The target is the anthranilate 1,2-dioxygenase regulatory protein from Maritalea, possibly just one domain of it.

Target sequence: MEPLAKYRLFQSAELECAREMVARKYCAHRLDFAAPQSQLDAVHNHVALPGLSFNYMRYGGAVRITPGELERFYLIQIPLAGGAQITNGKMEVESTIEFATILNPDLKTDMTWHADCEMLLVQIEAEHLRKEAEMMLGRSLDAPIRFDPKLRMQAKQLQPWRNQLRRIFADLDAGATPHGLSELLLQFLEAAPSNIQCFFDATPVHLAPAQIKRAMAYIKSEFSAEIGLHDIARAAGASVRALQYGFKQAYGLTPMQMVRLERLRRAHYLLQGAYGAQTVTQIASALGFNHLGRFSQEYRDAFGETPQQTLNFAKRQLS

Starting binder sequence: SRREWREFRRELRELRREFGIGEDENIDWDDPDDPDDRETFRRLLQLLLKYYDFLFDGIDEDDLD

Predicted complex (target, then binder):
């Protein structure tokens, strides 16, 4: 199935229509055929979230895309099929399934997508990325963030980022609200080569015992709310990086993984004690699960039975 | 107590060793296509349940030293 099919922005066989529609979501650019008479079948599926957008695109024919400088956003481009020749500044990348790209907004971009190219794209507002990075580091940045445009997709350090991205796309494809957007950005900033990577490579200050206790207390009290990594860090009185490092050292988990485990533990507890008219949906919703299919799968993986099975058994035990 | 903390940490290291998870890696259970991630998740949850009262209610700051 085509990614993000529920969010079709447009489909067009006309070059100028495709150029105009893409420009509305991204930026002004030239769009030209790059090979003799190709059938165009341009598709753009688009989901906007605060500071980010998630996209699927194909043109169905070979095109040259000349936006110049993007200016206001970074663009991650991940081929699902085919490939592209991409230039960002002085760096030239032959982009394939193995090598994605990130386009820096302040460098000139010129690219040619092959006729069979299909891309997942993550558009990140430049100001949003800067604010997230500064919050995570606990310091101001004096220069724009500049990435090496070539991303080796099989690099081990990118694995957490790839997994989080896969989860986000899966949630969006299911019509659910995704979680972990700040985690996605942190994972990318830590793993992708950049002019600020050295700040993320530095060993953070270890969490004090009191900070760990505050983080765990906050998770216990707020797990069912829509909380993010920076909420937990604030409660702990720590930077996001110190919190992440401390949780890895103490538990082998991220703080957001701990929240998910607490949600599942509480679901199990409540389902075991449920009676009357309570339903799986009501309990899951009350605990902050917004994707019942994913909840049921995770619950079964954790407890060896479906949530409904736990509930049915519990009701029989109360008689 | 410091004993509960040490025991928890020992079991966590054993879990990492069993599933080939490096000391510098987070335990990753988010890959739906990996059967080992499902078993890792189940084992981790069991471990956290075993120490739940300590981890969420019983941690004394001295225990973590």
């Amino acid at each position: 199935m085509e990614p993000l099919a529920k969010y079709r922005l447009f489909q067009s066989a006309e070059l100028e229509c495709a150029r105009e529609m893409v420009a509305r979501k991204y930026c002004a650019h030239r769009l030209d055929f790059a090979a003799p008479q190709s059938q165009l079948d341009a598709v753009h599926n688009h989901v906007a979230l605060p500071g980010l957008s998630f996209n699927y695109m194909r043109y169905g024919g070979a095109v040259r895309i000349t936006p110049g400088e993007l200016e206001r956003f970074y663009l991650i481009q991940i081929p699902l099929a085919g490939g592209a020749q991409i230039t960002n500044g002085k760096m030239e990348v032959e982009s394939t399934i193995e090598f994605a790209t990130i386009l820096n907004p302040d460098l000139k971009t010129d690219m040619t997508w092959h006729a069979d190219c299909e891309m997942l794209l993550v558009q990140i507002e430049a100001e949003h990325l800067r604010k997230e990075a500064e919050m995570m580091l606990g310091r101001s940045l004096d220069a724009p963030i500049r990435f090496d445009p070539k991303l080796r997709m099989q690099a081990k350090q990118l694995q957490p980022w790839r997994n989080q991205l896969r989860r986000i796309f899966a949630d969006l494809d299911a019509g659910a609200t995704p979680h972990g957007l700040s985690e996605l950005l942190l994972q990318f900033l830590e793993a992708a080569p950049s002019n600020i990577q050295c700040f993320f490579d530095a060993t953070p200050v270890h969490l004090a015992p009191a900070q760990i206790k505050r983080a765990m207390a906050y998770i216990k009290s707020e797990f069912s709310a829509e909380i993010g990594l920076h909420d937990i860090a604030r409660a702990a009185g720590a930077s996001v990086r110190a919190l992440q490092y401390g949780f890895k050292q103490a538990y082998g988990l991220t703080p957001m993984q701990m929240v998910r485990l607490e949600r599942l533990r509480r679901a199990h507890y409540l389902l075991q004690g449920a009676y009357g008219a309570q339903t799986v949906t009501q309990i899951a919703s009350a605990l902050g699960f917004n994707h019942l299919g994913r909840f049921s799968q995770e619950y079964r993986d954790a407890f060896g039975e479906t949530p409904q099975q736990t509930l049915n058994f519990a009701k029989r035990q109360l008689s | 107590s410091r004993r509960e903390w040490r025991e928890f940490r020992r079991e966590l290291r054993e879990l990492r060793r069993e599933f080939g998870i490096g000391e510098d890696e987070n335990i990753d259970w988010d890959d739906p296509d990996d059967p080992d991630d499902r078993e890792t998740f189940r084992r981790l949850l069991q471990l956290l349940l075993k120490y739940y009262d300590f981890l969420f209610d019983g941690i004394d700051e001295d225990d973590l030293d």

All structures here are computed, and every statement about binding is a prediction drawn from a modelled interface rather than a measurement.

## Mutant 1: L48F

Predicted binding verdict for L48F in the binder: improved. In the binder's second helix, L48 packs against the target's L261. Phenylalanine keeps that contact and also reaches the target's M258, so the gain plausibly comes from a larger side chain covering more of a hydrophobic surface.

Elsewhere, binder W29 picks up target L253, binder F56 picks up target I219, and the backbone of binder I59 forms a hydrogen bond with target K213. The salt bridge from binder D30 to target R167 is lost. L48F is carried forward, and this mutant becomes the running best.

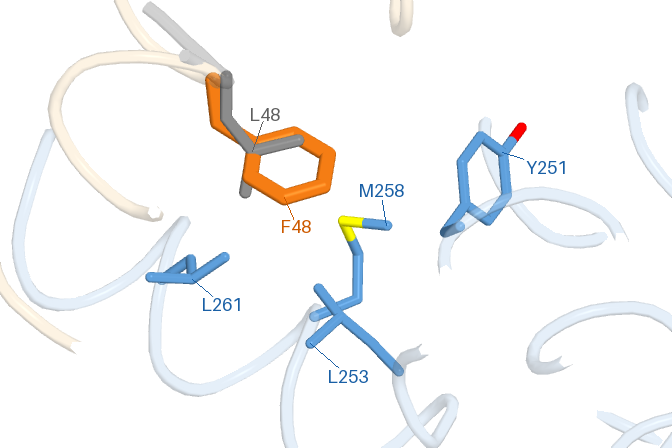
L48F with target Y251, L253, M258 and L261; in the close-ups, the old side chain is gray, the new one orange and the target's residues blue. These views use one predicted model apiece and draw its polar contacts as dashes; the text counts only contacts that most of the models share.

## Mutant 2: D28T

The D28T variant is likely to bind the target about as well as the running best. D28, in the loop between the binder's helices, makes a hydrogen bond to the target's N163. The neutral, branched threonine gives up that bond and only grazes the target's Q257. This suggests that neither the bond nor the negative charge contributes much. D28 stays.

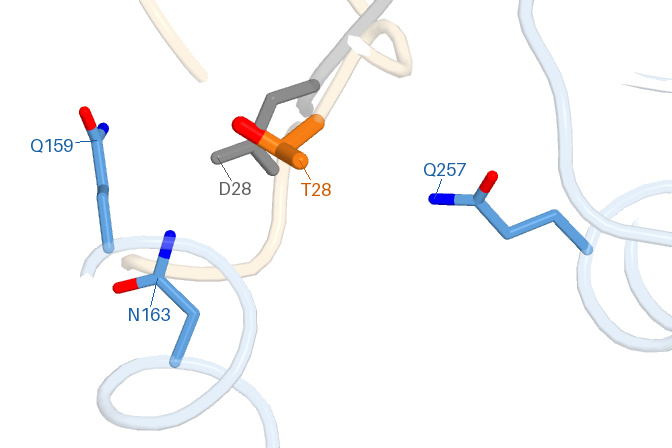
D28T, shown with target Q159, N163 and Q257.

## Mutant 3: R42I

The R42I variant is predicted to bind the target worse. R42, in the binder's second helix, rests against the target's A302, whereas isoleucine rests against the neighbouring D301. The replacement removes a positive charge near an acidic residue and puts a hydrocarbon beside it, which may be a poorer match. R42 has no modelled salt bridge to lose, however, so this explanation is tentative. Arginine is retained.

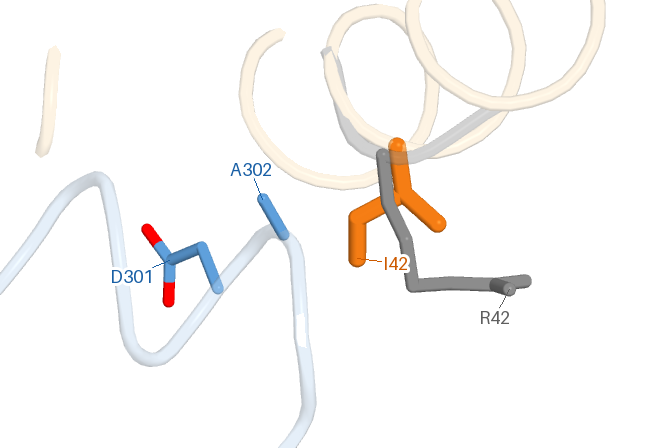
R42I, shown with target D301 and A302.

## Mutant 4: E25L

For E25L in the binder, the computed verdict is that binding worsens. The loop residue E25 forms a salt bridge with the target's K156. Leucine cannot pair with a charge and finds no lasting contact of its own. Nearby, binder N26 loses its packing on target K248 and binder I27 its packing on target G252.

Binder D30 regains its salt bridge with target R167, but the mutant still falls behind. The acid at position 25 probably helps hold this stretch of loop against the target, and it is kept.

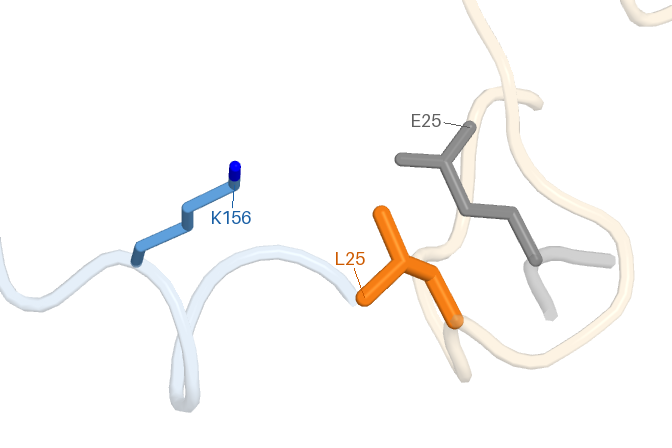
E25L, shown with target K156.

## Mutant 5: L45F

The L45F variant is expected to bind the target more tightly than the running best. L45, roughly a helical turn from F48 in the binder, packs on the target's L261, A302 and F303. Phenylalanine holds on to all of these and extends to the target's L264 and R265. As at position 48, a ring appears to fill a largely nonpolar site more completely than leucine does.

The salt bridge between binder D30 and target R167 also returns, while binder I27 loses its packing on target G252 and binder F41 its packing on target E298. L45F joins L48F in the running best.

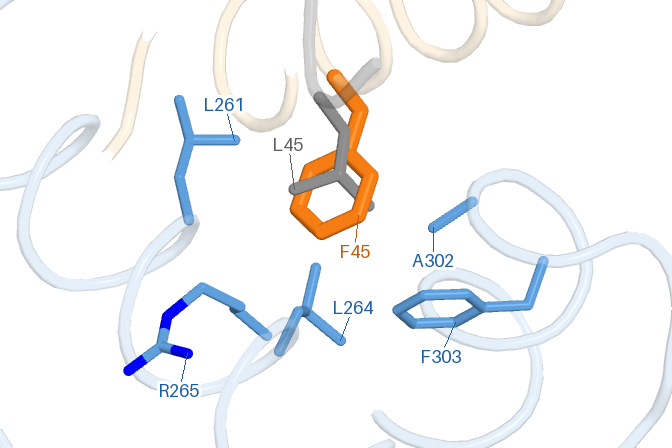
L45F, shown with target L261, L264, R265, A302 and F303.

## Mutant 6: F56L

Predicted binding with F56L in the binder: steady. Near the end of the binder's second helix, F56 lies against the target's M216, I219, K220 and M258. The smaller leucine keeps only M216 from that set and adds the target's K213.

The surrounding contacts rearrange. Binder Y52 now packs on target K220, binder I59 packs on target P209, and the backbone of binder L55 hydrogen-bonds to target Y251, while binder R38 stops packing on target D301. The new contacts may make up for the missing ring. With no net advantage, F56 remains.

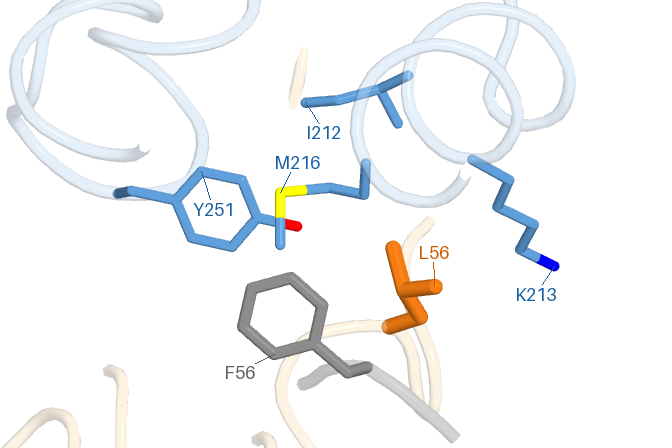
F56L, with the old binder laid onto the new pose, shown with target I212, K213, M216 and Y251.

## Mutant 7: R9K

The R9K variant is likely to match the running best in binding the target. From the binder's first helix, R9 hydrogen-bonds to the backbone of the target's Q249 and A250. Lysine, also a long, positively charged donor, makes the same bonds. The site does not seem to require arginine's guanidinium group, but the replacement adds nothing and is not adopted.

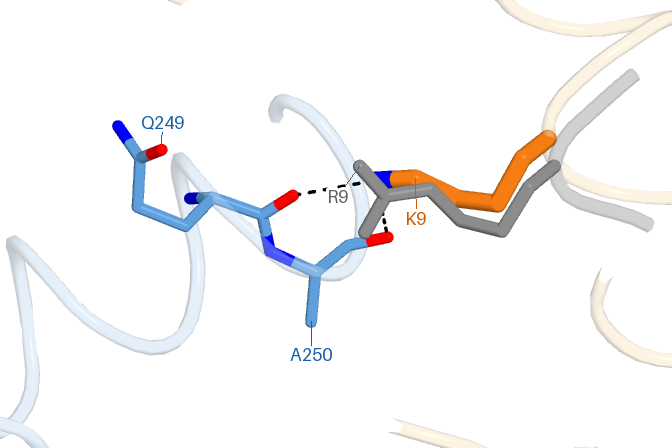
R9K, shown with target Q249 and A250.

## Mutant 8: D28E

The D28E variant is predicted to bind the target about equally well. Lengthening this binder loop residue preserves its charge but breaks its hydrogen bond to the target's N163, leaving only faint contact with target P160, N163 and Q257. Binder I27 recovers its packing on target G252, and binder F41 on target E298. As with threonine, the bond to N163 looks dispensable. The running best is unchanged.

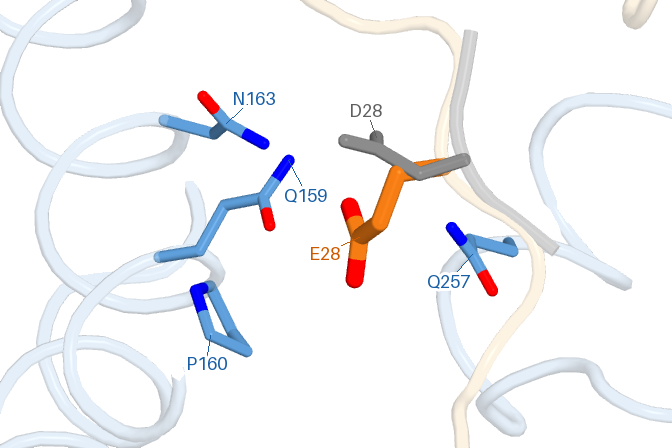
D28E, shown with target Q159, P160, N163 and Q257.

## Mutant 9: G22P

The computed verdict on G22P in the binder is improved binding. Position 22 lies early in the loop between the binder's helices, and neither glycine nor proline makes steady contact with the target. The changes appear elsewhere: binder N26 gains a hydrogen bond to the backbone of target L253, and binder F41 packs on target E298 again.

Glycine allows the most backbone freedom and proline the least, so the replacement may bias the loop toward a shape that fits the target. Direct contacts cannot confirm that inference. G22P is carried forward with both phenylalanines.

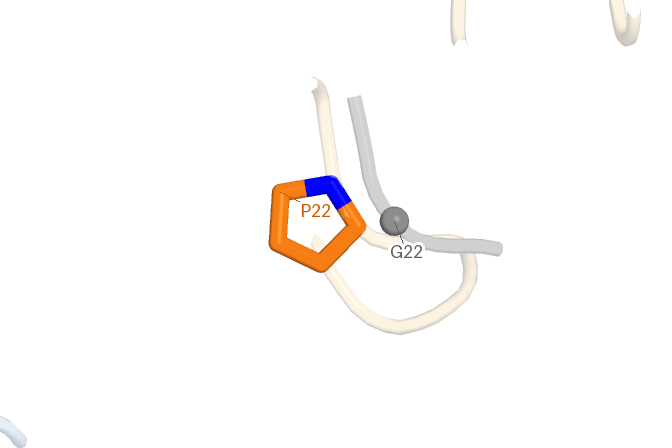
G22P, with no target residue close enough to be drawn.

## Mutant 10: W29F

The W29F variant is likely to bind the target more weakly than the running best. From the binder's loop, W29 packs on the target's L253, Q257 and L261 and hydrogen-bonds to its E298. Phenylalanine keeps L253 and Q257, trades L261 for the target's R260, and has no ring NH to offer E298.

Tryptophan seems to suit this spot because it combines a broad nonpolar face with a hydrogen-bond donor. The mutant reduces one and removes the other, so their contributions cannot be separated. W29 stays.

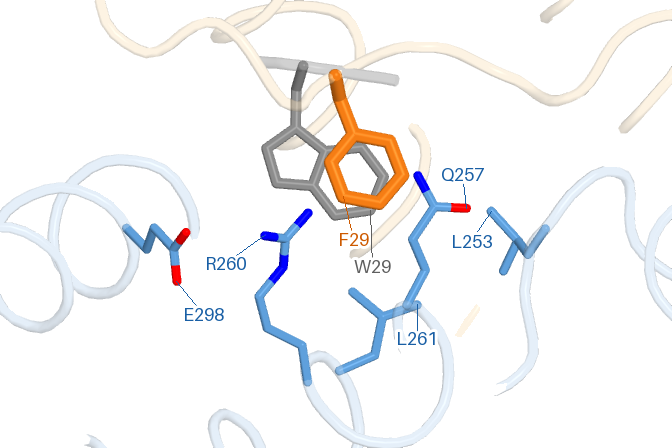
W29F, shown with target L253, Q257, R260, L261 and E298.

## Mutant 11: R9Q

The R9Q variant is expected to bind the target about as well. Glutamine in the binder's first helix keeps the hydrogen bond to the backbone of target A250 but loses the one to target Q249. Taken with R9K, this suggests that positive charge is optional here and that a neutral donor is enough. Nothing without a donor is tested at this position. R9 is retained.

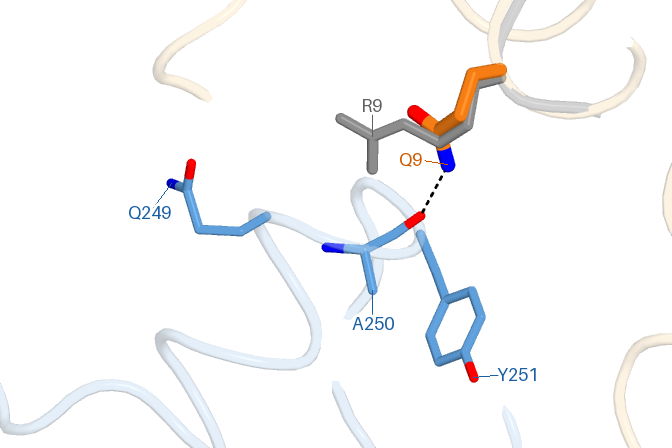
R9Q, shown with target Q249, A250 and Y251.

## Mutant 12: D28E

Predicted verdict for D28E, this time in the binder carrying P22: binding holds steady. In this background, D28 already lacks its hydrogen bond and merely brushes the target's Q257. Glutamate comes marginally into contact with target N163, R167 and Q257, without forming a salt bridge to the arginine. Position 28 again looks peripheral, and aspartate remains.

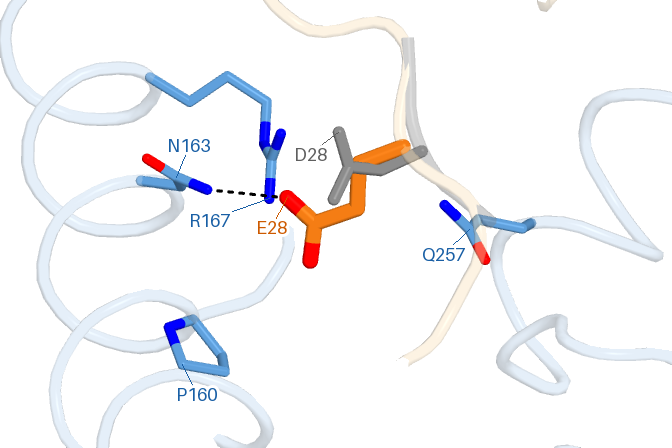
D28E, shown with target P160, N163, R167 and Q257.

## Mutant 13: R16Y

The R16Y variant is likely to bind the target far more weakly than the running best. R16, in the binder's first helix, has only glancing contact with the target's K248 and G252, and tyrosine has the same with G252 alone. That difference does not explain so large a drop.

A better clue is that binder N26 loses both its packing on target L253 and the hydrogen bond to that residue's backbone that appeared with G22P. Arginine may support the binder's acidic loop, or the bulky ring may displace it. R16 is kept.

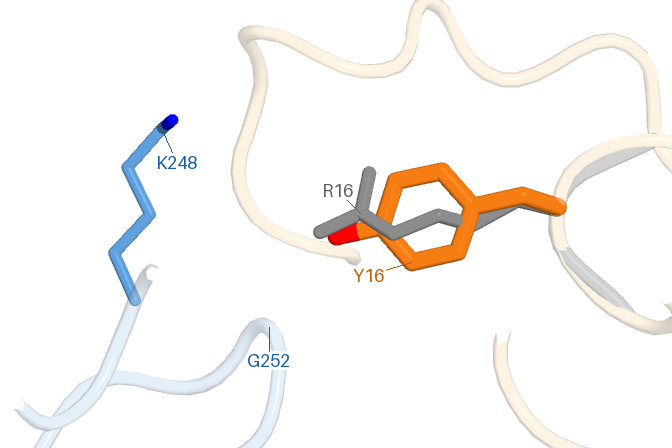
R16Y, shown with target K248 and G252.

## Mutant 14: R38Y

The R38Y variant is predicted to bind the target less well. Near the start of the binder's second helix, R38 both packs on the target's D301 and forms a salt bridge with it. Tyrosine preserves the packing but cannot supply the charge. Binder F41 also loses target E298, while binder P32 gains packing on target R166. The missing salt bridge is the simplest explanation, and it agrees with the hint from R42I that this acidic edge prefers a basic partner. R38 stays.

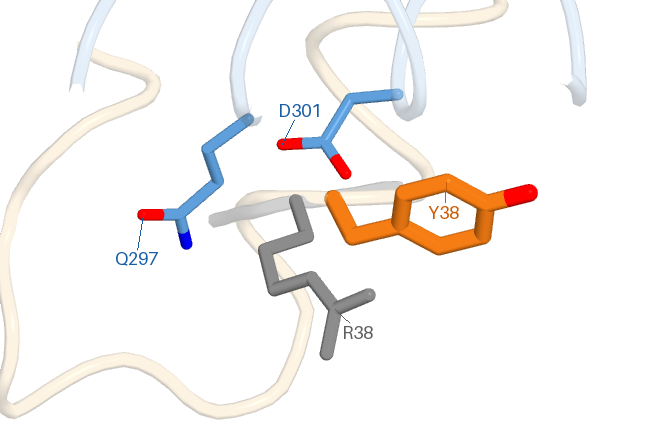
R38Y, shown with target Q297 and D301.

## The best design and what the target wants

The best design overall is mutant 9, which carries G22P, L45F and L48F. It is predicted to bind far better than the starting binder, and its interface is modelled with confidence.

Final binder sequence: SRREWREFRRELRELRREFGIPEDENIDWDDPDDPDDRETFRRLFQLFLKYYDFLFDGIDEDDLD

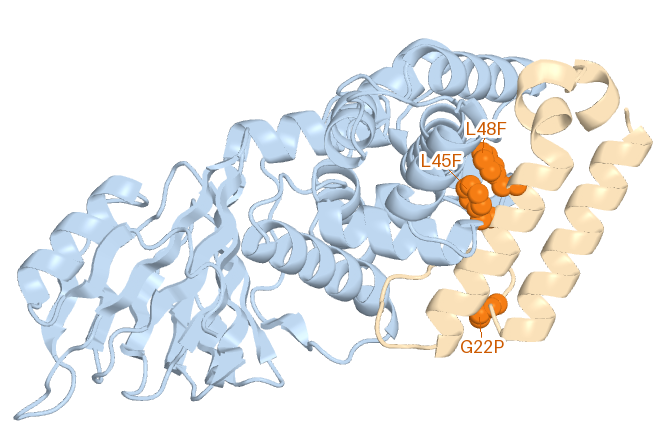
The whole final complex, with the target in pale blue, the binder in pale orange and the side chains that differ from the start as orange spheres.

The predictions favor large hydrophobic side chains around the target's L261. Binder positions 45 and 48 each do better with phenylalanine than leucine, together covering target M258, L261, L264, A302 and F303. Binder W29 is best left as tryptophan, which reaches both this patch and target E298.

Other contacts are modelled but untested by replacement. Binder F41 and L44 extend the hydrophobic core, Y52 hydrogen-bonds to target E262 and R265, and D57 pairs with target K220. Binder W5, F8 and L12 gather around target Y251.

At the edges, the predictions favor complementary charges: arginine at binder positions 38 and 42 near target D301, and glutamate at binder position 25 for target K156. They also favor proline at position 22 and arginine at 16, probably because both help the loop present binder N26 to target L253.

There is latitude at binder position 9 for lysine or glutamine, at 28 for threonine or glutamate, and at 56 for leucine, though none brings a predicted gain. What the predictions discourage is trading the charged residues at 16, 25, 38 or 42 for hydrophobic or aromatic ones, even where their direct contact with the target looks minor.